An exposed strand edge beside a partly greasy helical surface poses a double chemical problem: a binder must satisfy backbone hydrogen bonds while covering nonpolar side chains that lie among polar ones. The target here, a FAS1-like dehydratase domain-containing protein from Priestia, presents such a site.

Target sequence: MIDGKFSILITKQDVQEYANSVNEKEGIYFSEEDAKQHGFASIPLPPSMPFLFLKPKEVLFHGVVHRTQSFDYNQPLYIDTNYMCEYTFKEVKRRHGYIFYEQKLTIFSEKGNQVATCSSTLIKGERE

Starting 63-residue minibinder: RIDLDFGKYEDGKPVAEVTVTFDSGEEVTRTVEMKGLPPPKDDPERYWQLLMEIMQKAIRTIL

Predicted structure:
């Protein structure tokens, strides 16, 4: 089981780069005025963006297949806001020549309130 | 809540199934074709990038 704690702070530029890379064009991600007109406190992160925070950068996860992905929000995540994250990663089983993993990112506000949870199931073939 | 399943097929083609569950309890489910996804062993950066594009496209079909 691999655990980690870290903080994130995402800028307007980061959101714009992500939105462009995934062809997201909704104005709320590019204009604070548009975001406020749609009821947001500021520019929100696109719903899929926390996926970036789950990605293991280590060679260990090279070649894994994502089977499922979930995002569970109690509130939107916003730019220029510090969030504390807790990451867990564990092997859950081995069956029929495959290894099954679960990873989970729990995101907290600076006050300690849980604002989001992101989870993945991953599959990797056992090497012979 | 947003749930994606990448292990489904429609008409023999791989699809990403997205379900959004709203605060009301209403659920909406859509599928998006998973095009051009390389084996993760061969090109992990491209796999990662295309997976992100597929996820965002799928979510947008509902939101």
């Amino acid at each position: 089981m691999i655990d980690g704690k870290f903080s994130i702070l995402i800028t307007k530029q980061d959101v714009q780069e992500y939105a462009n890379s995934v062809n997201e064009k909704e104005g709320i991600y590019f204009s604070e005025e548009d975001a406020k007109q749609h009821g947001f406190a500021s520019i929100p992160l696109p719903p899929s963006m926390p996926f970036l925070f789950l990605k293991p950068k280590e060679v260990l996860f090279h070649g894994v297949v994502h089977r499922t992905q979930s995002f569970d929000y109690n509130q939107p995540l916003y730019i220029d806001t510090n969030y504390m994250c807790e990451y867990t990663f564990k092997e859950v089983k081995r069956r029929h020549g495959y290894i099954f993993y679960e990873q989970k990112l729990t995101i907290f506000s600076e006050k300690g309130n849980q604002v989001a949870t992101c989870s993945s199931t991953l599959i990797k073939g056992e090497r012979e | 809540r947003i749930d994606l399943d990448f292990g489904k097929y429609e008409d023999g083609k791989p699809v990403a199934e997205v379900t959004v569950t709203f605060d009301s309890g209403e659920e909406v489910t859509r599928t998006v074709e998973m095009k051009g996804l390389p084996p993760p062993k061969d090109d992990p950066e491209r796999y990662w990038q295309l997976l992100m594009e597929i996820m965002q496209k799928a979510i947008r079909t509902i939101l």

The binder's first strand and the following loop pair with target residues Arg67 to Phe71, while its helix lies across target Val22, Pro47, Ser48 and Phe51. All structures and outcomes here are computed, with each verdict resting on a predicted interface rather than an experiment. Substitutions always refer to the binder, and each design is built on and compared with the current lead.

## Design 1: positions 4 and 23

The pair p.Leu4Phe + p.Asp23Ser scores level with the starting design, which remains the current lead. On the binder's strand, phenylalanine keeps leucine's backbone hydrogen bond to target Gln69 and its packing against Gln69 and Phe71. Binder loop position 23 has no stable target contact either way.

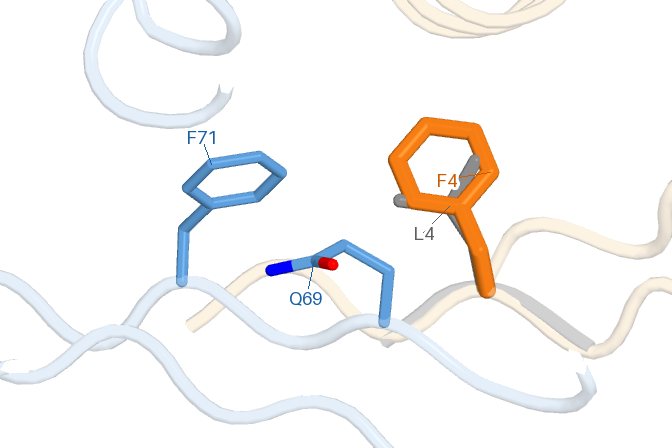
The p.Leu4Phe site with target Gln69 and Phe71; close-ups show the old side chain in gray, the new in orange and target residues in blue. Dashes in these pictures mark polar contacts in a single prediction; the text counts only contacts that most of the models share.

## Design 2: positions 51 and 53

Together, p.Leu51Val + p.Glu53Arg are predicted to be tolerated, without displacing the current lead. In the binder's helix, the shorter valine still reaches target His66 but loses Phe51. Arginine stays against target Val22 and adds a hydrogen bond to the Ser21 backbone. Loss and gain may cancel, or each may matter little.

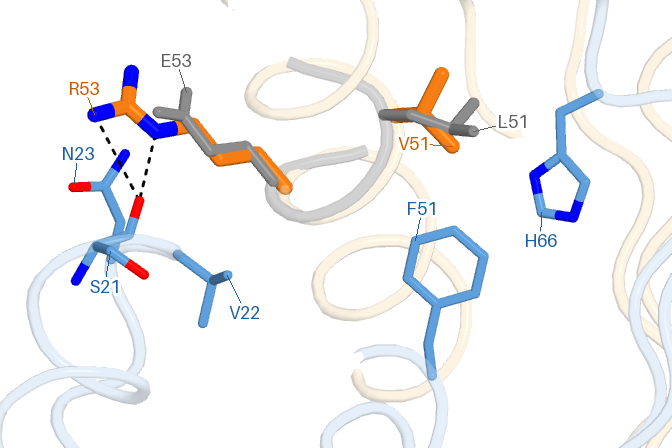
The substitutions p.Leu51Val + p.Glu53Arg beside target Ser21, Val22, Phe51 and His66.

## Design 3: position 59

With p.Ile59Ser, the modelled interface deteriorates sharply. Binder Ile59 extends from the helix onto target Pro47 and Ser48, whereas the serine design cannot be placed reliably. There are no new contacts to interpret, but losing a nonpolar anchor is a plausible cause.

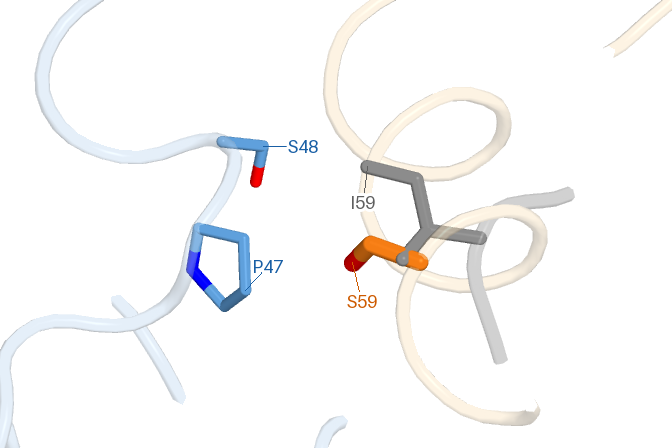
The p.Ile59Ser site with target Pro47 and Ser48.

## Design 4: position 1

The substitution p.Arg1Lys is predicted to strengthen binding and gives a new lead. At the tip of the binder's strand, arginine's salt bridge to target Asp72 gives way to simple packing, while binder Asp3 gains a hydrogen bond to target Ser70. Lysine may let the paired strands settle more comfortably while preserving the positive charge.

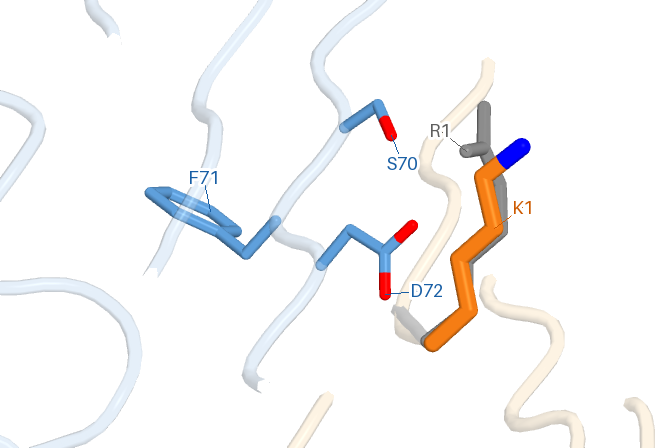
The p.Arg1Lys substitution next to target Ser70, Phe71 and Asp72.

## Design 5: positions 6 and 48

The combination p.Phe6Tyr + p.Trp48Leu scores below the current lead. In the binder's loop, tyrosine retains phenylalanine's contacts along target His66 to Gln69. In the helix, leucine keeps tryptophan's contacts with target Phe51 and Leu60 and adds Pro56 and Lys57. Binder Glu45 also gains a salt bridge to target Lys57. These contacts do not explain the decline, and neither substitution can be blamed alone.

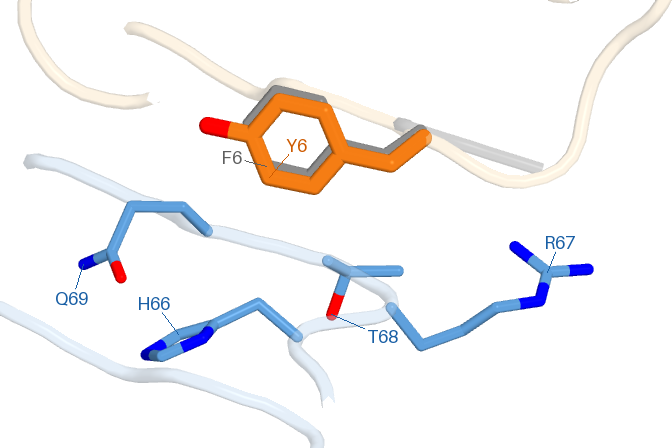
The p.Phe6Tyr substitution alongside target His66, Arg67, Thr68 and Gln69.

## Design 6: position 51

The score is essentially unchanged by p.Leu51Ile, so leucine stays. Like valine, isoleucine holds on to target His66 and gives up Phe51. This suggests that reaching target Phe51 from this helix position is dispensable.

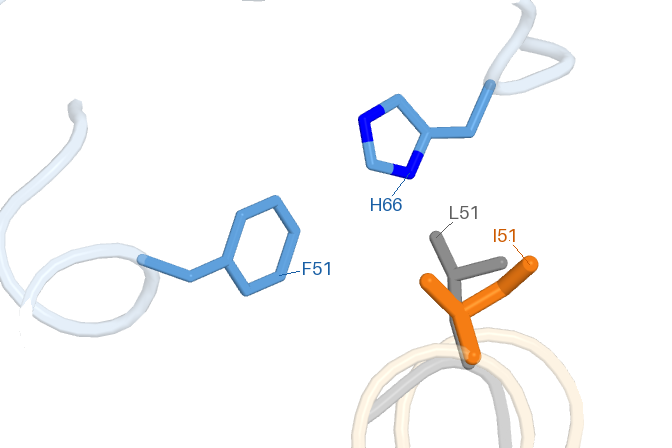
The p.Leu51Ile site with target Phe51 and His66.

## Design 7: position 51

Introducing p.Leu51Pro is predicted to be severely damaging. Where leucine rests against target Phe51 and His66, proline only grazes His66, and binder Phe6, Pro40 and Trp48 each lose some packing. Proline lacks the backbone NH needed for helical hydrogen bonding, so distortion probably compounds the lost contact.

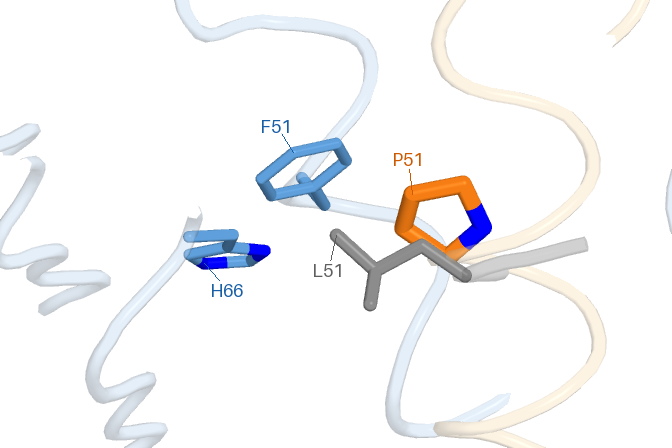
The p.Leu51Pro substitution near target Phe51 and His66.

## Design 8: position 52

The design carrying p.Met52Tyr is inferior by the score. Tyrosine keeps methionine's contacts with target Phe51 and Leu52 and also reaches Tyr18. Elsewhere, however, binder Phe6 parts from target Gln69, binder Pro40 from target Val65, and binder Leu51 from target Phe51. A rigid ring may seat the helix less well than flexible methionine, although similar losses appear in tolerated designs.

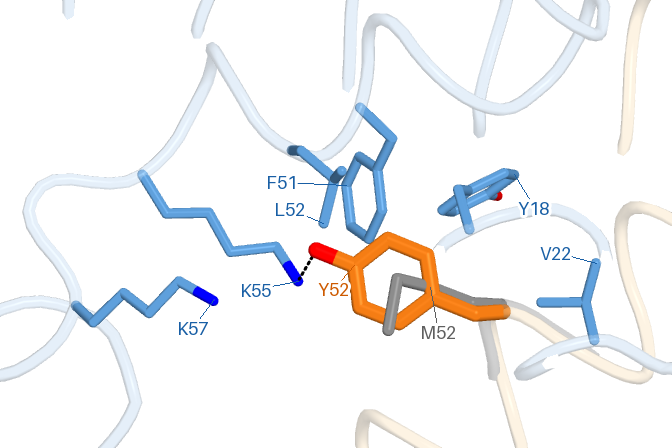
The p.Met52Tyr site among target Tyr18, Val22, Phe51 and Leu52.

## Design 9: position 6

With p.Phe6Gln, the design scores far below the current lead. Glutamine keeps the loop's backbone pairing with target Arg67 and adds hydrogen bonds to His66 and Arg67, but phenylalanine's broad packing shrinks to Arg67 alone. Binder Leu4 also loses its packing on target Gln69 and Phe71, and binder Asp5 its salt bridge to target Arg67. New hydrogen bonds, which must compete with water, apparently cannot replace a ring lying along the strand.

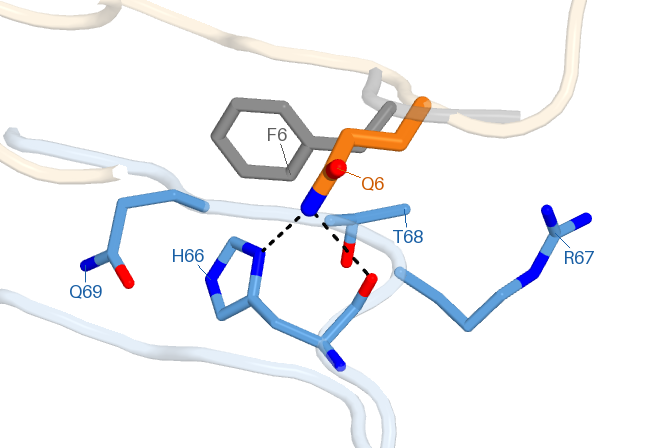
The p.Phe6Gln substitution beside target His66 through Gln69.

## Design 10: position 59

The substitution p.Ile59Arg is predicted to weaken binding greatly. Isoleucine's fit against target Pro47 and Ser48 gives way to a complex too uncertain to interpret. Since small, polar serine and long, charged arginine both fare badly, this spot seems to call for a compact hydrophobic side chain.

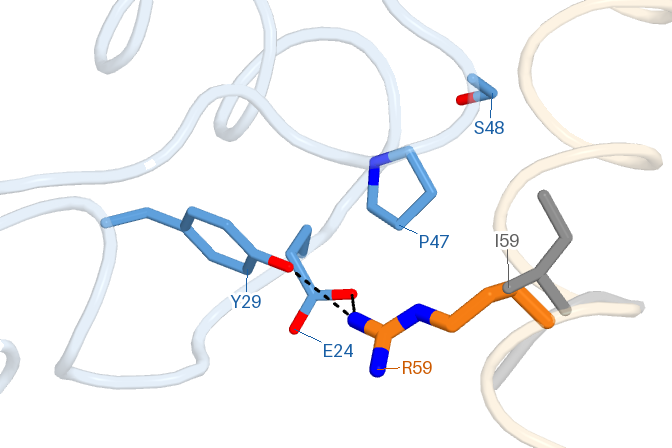
The p.Ile59Arg site with target Glu24, Tyr29, Pro47 and Ser48.

## Design 11: position 56

The modelled interface improves with p.Gln56Ala, which joins Lys1 in the current lead. Alanine keeps the helix in contact with target Val22 but drops glutamine's hydrogen bonds to Glu24 and Ser48. Meanwhile, binder Arg60 gains a hydrogen bond to the backbone of target Val22. A small, helix-favoring residue may allow a closer fit that outweighs the lost polar contacts.

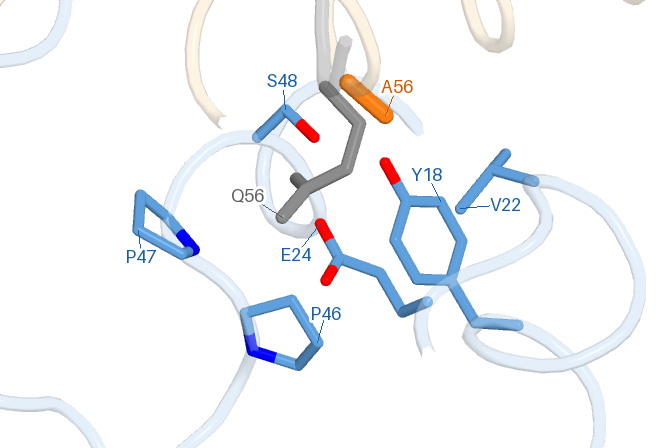
The p.Gln56Ala substitution among target Tyr18, Val22, Glu24 and Ser48.

## Design 12: positions 55 and 60

The pair p.Met55Ala + p.Arg60Leu is predicted to be damaging. Binder Met55 spans target Phe51, Gln69 and Phe71, whereas alanine reaches only Phe51. Farther along the helix, leucine merely brushes target Glu24, losing arginine's salt bridge there and its hydrogen bond to target Val22. Either loss could be responsible, and contacts gained elsewhere evidently do not compensate.

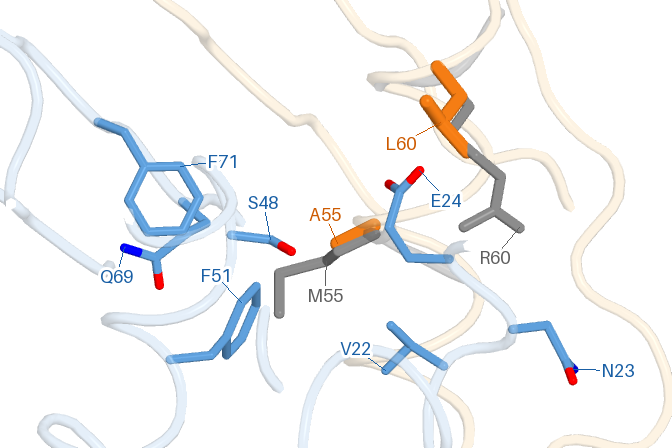
The substitutions p.Met55Ala + p.Arg60Leu with target Val22, Glu24, Phe51, Gln69 and Phe71.

## Design 13: positions 34 and 48

The combination p.Met34Ile + p.Trp48Asn scores above the current lead, and both substitutions are carried forward. Binder loop position 34 makes no lasting target contact before or after. In the helix, tryptophan lies against target Phe51, Leu54 and Lys55, while asparagine scarcely reaches Phe51. The contacts do not account for the gain, which cannot be assigned to either substitution alone.

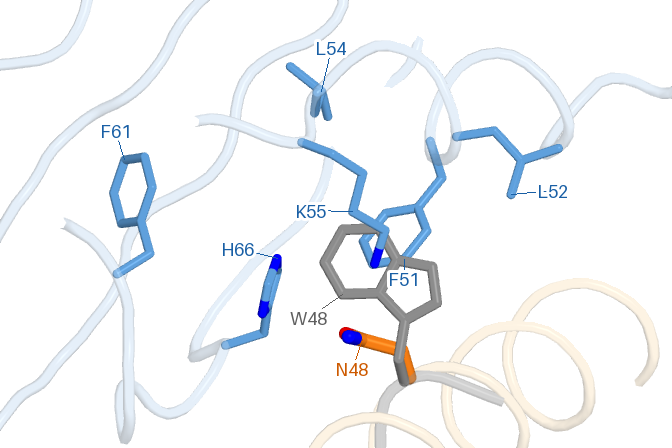
The p.Trp48Asn site near target Phe51, Leu54 and Lys55.

## Design 14: position 51

With p.Leu51Thr, the modelled interface deteriorates. Threonine loses leucine's packing on target His66 and only skims Phe51, while binder Phe6 loses contact with target Thr68 and Gln69. Similarly shaped valine is tolerated in an earlier pair, which points to threonine's polarity and the missing His66 contact as likely causes.

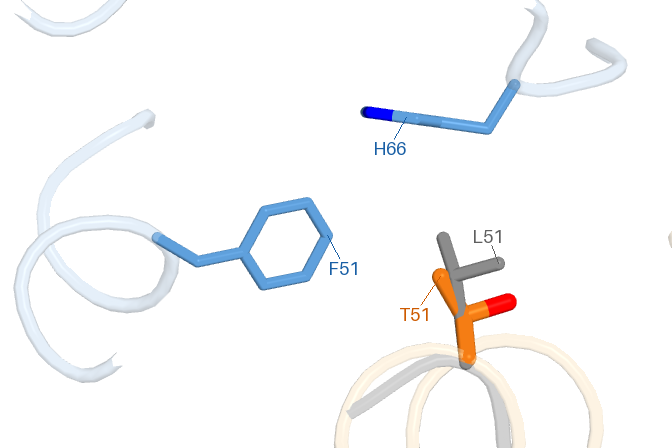
The p.Leu51Thr substitution beside target Phe51 and His66.

## Design 15: position 44

The substitution p.Pro44Gln is predicted to weaken binding. Binder Pro44, early in the helix, has no consistent target contact, whereas glutamine lies against target Phe61. That added contact does not explain the result; proline may instead help by fixing the shape of the helix's beginning.

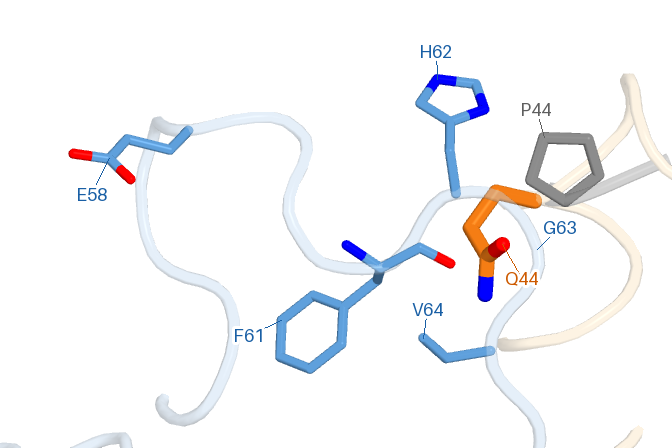
The p.Pro44Gln site with target Glu58, Phe61 and His62.

## Design 16: positions 40 and 63

The pair p.Pro40Thr + p.Leu63Thr is far inferior by the score. Binder Pro40 nestles against target Gly63, Val64 and Val65; threonine hydrogen-bonds to the Gly63 and Val64 backbone but packs only against Val64. At the binder's end, Leu63's glancing contact with target Pro47 disappears. Lost loop rigidity and packing at position 40 are plausible causes, though the pairing leaves this unresolved.

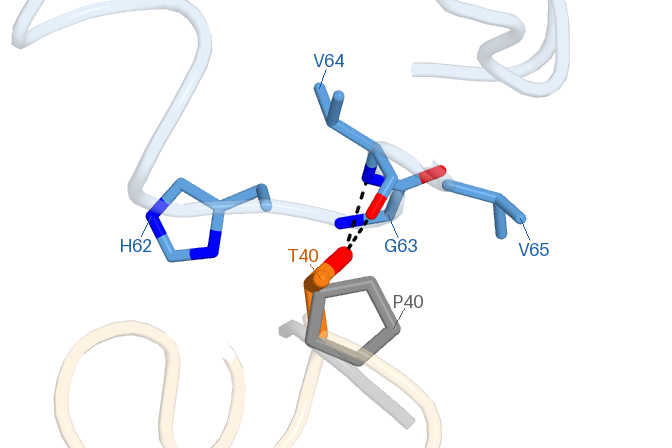
The p.Pro40Thr substitution alongside target His62, Gly63, Val64 and Val65.

## What the predictions favor

The best overall is design 13, carrying p.Arg1Lys + p.Met34Ile + p.Trp48Asn + p.Gln56Ala. It scores far above the starting design, and its interface is predicted with confidence.

Final sequence: KIDLDFGKYEDGKPVAEVTVTFDSGEEVTRTVEIKGLPPPKDDPERYNQLLMEIMAKAIRTIL

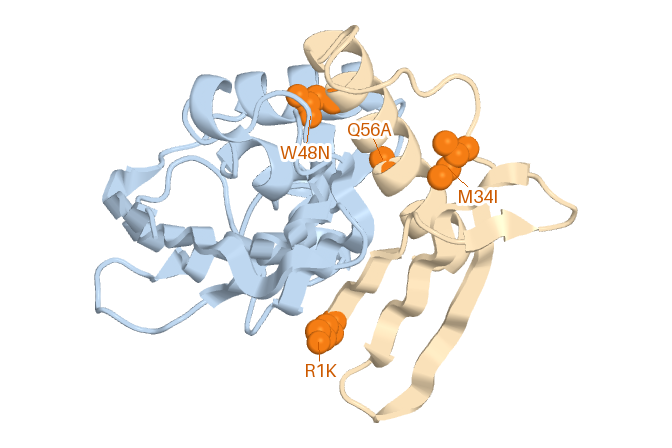
The whole final complex, with the target in pale blue, the binder in pale orange and side chains that differ from the start as orange spheres.

The predictions favor a binder whose Ile2, Leu4 and Phe6 pair through their backbones with target Phe71, Gln69 and Arg67 and cover that strand with nonpolar side chains. Binder position 4 accepts leucine or phenylalanine, position 6 strongly prefers phenylalanine to glutamine, and position 1 prefers lysine to arginine.

On the binder's helix, they favor isoleucine at 59 against target Pro47 and Ser48, an aliphatic residue at 51 against target His66, flexible methionine at 52 and small alanine at 56. Paired substitutions suggest, less firmly, keeping binder Pro40, Met55 and the Arg60 salt bridge to target Glu24, while binder position 48 need not be aromatic.

The binder changes predicted to be worth avoiding are polar replacements at 6, 51 and 59, proline at 51, tyrosine at 52 and glutamine in place of Pro44. On this modelled surface, an extra hydrogen bond is a poor trade for well-fitted nonpolar packing.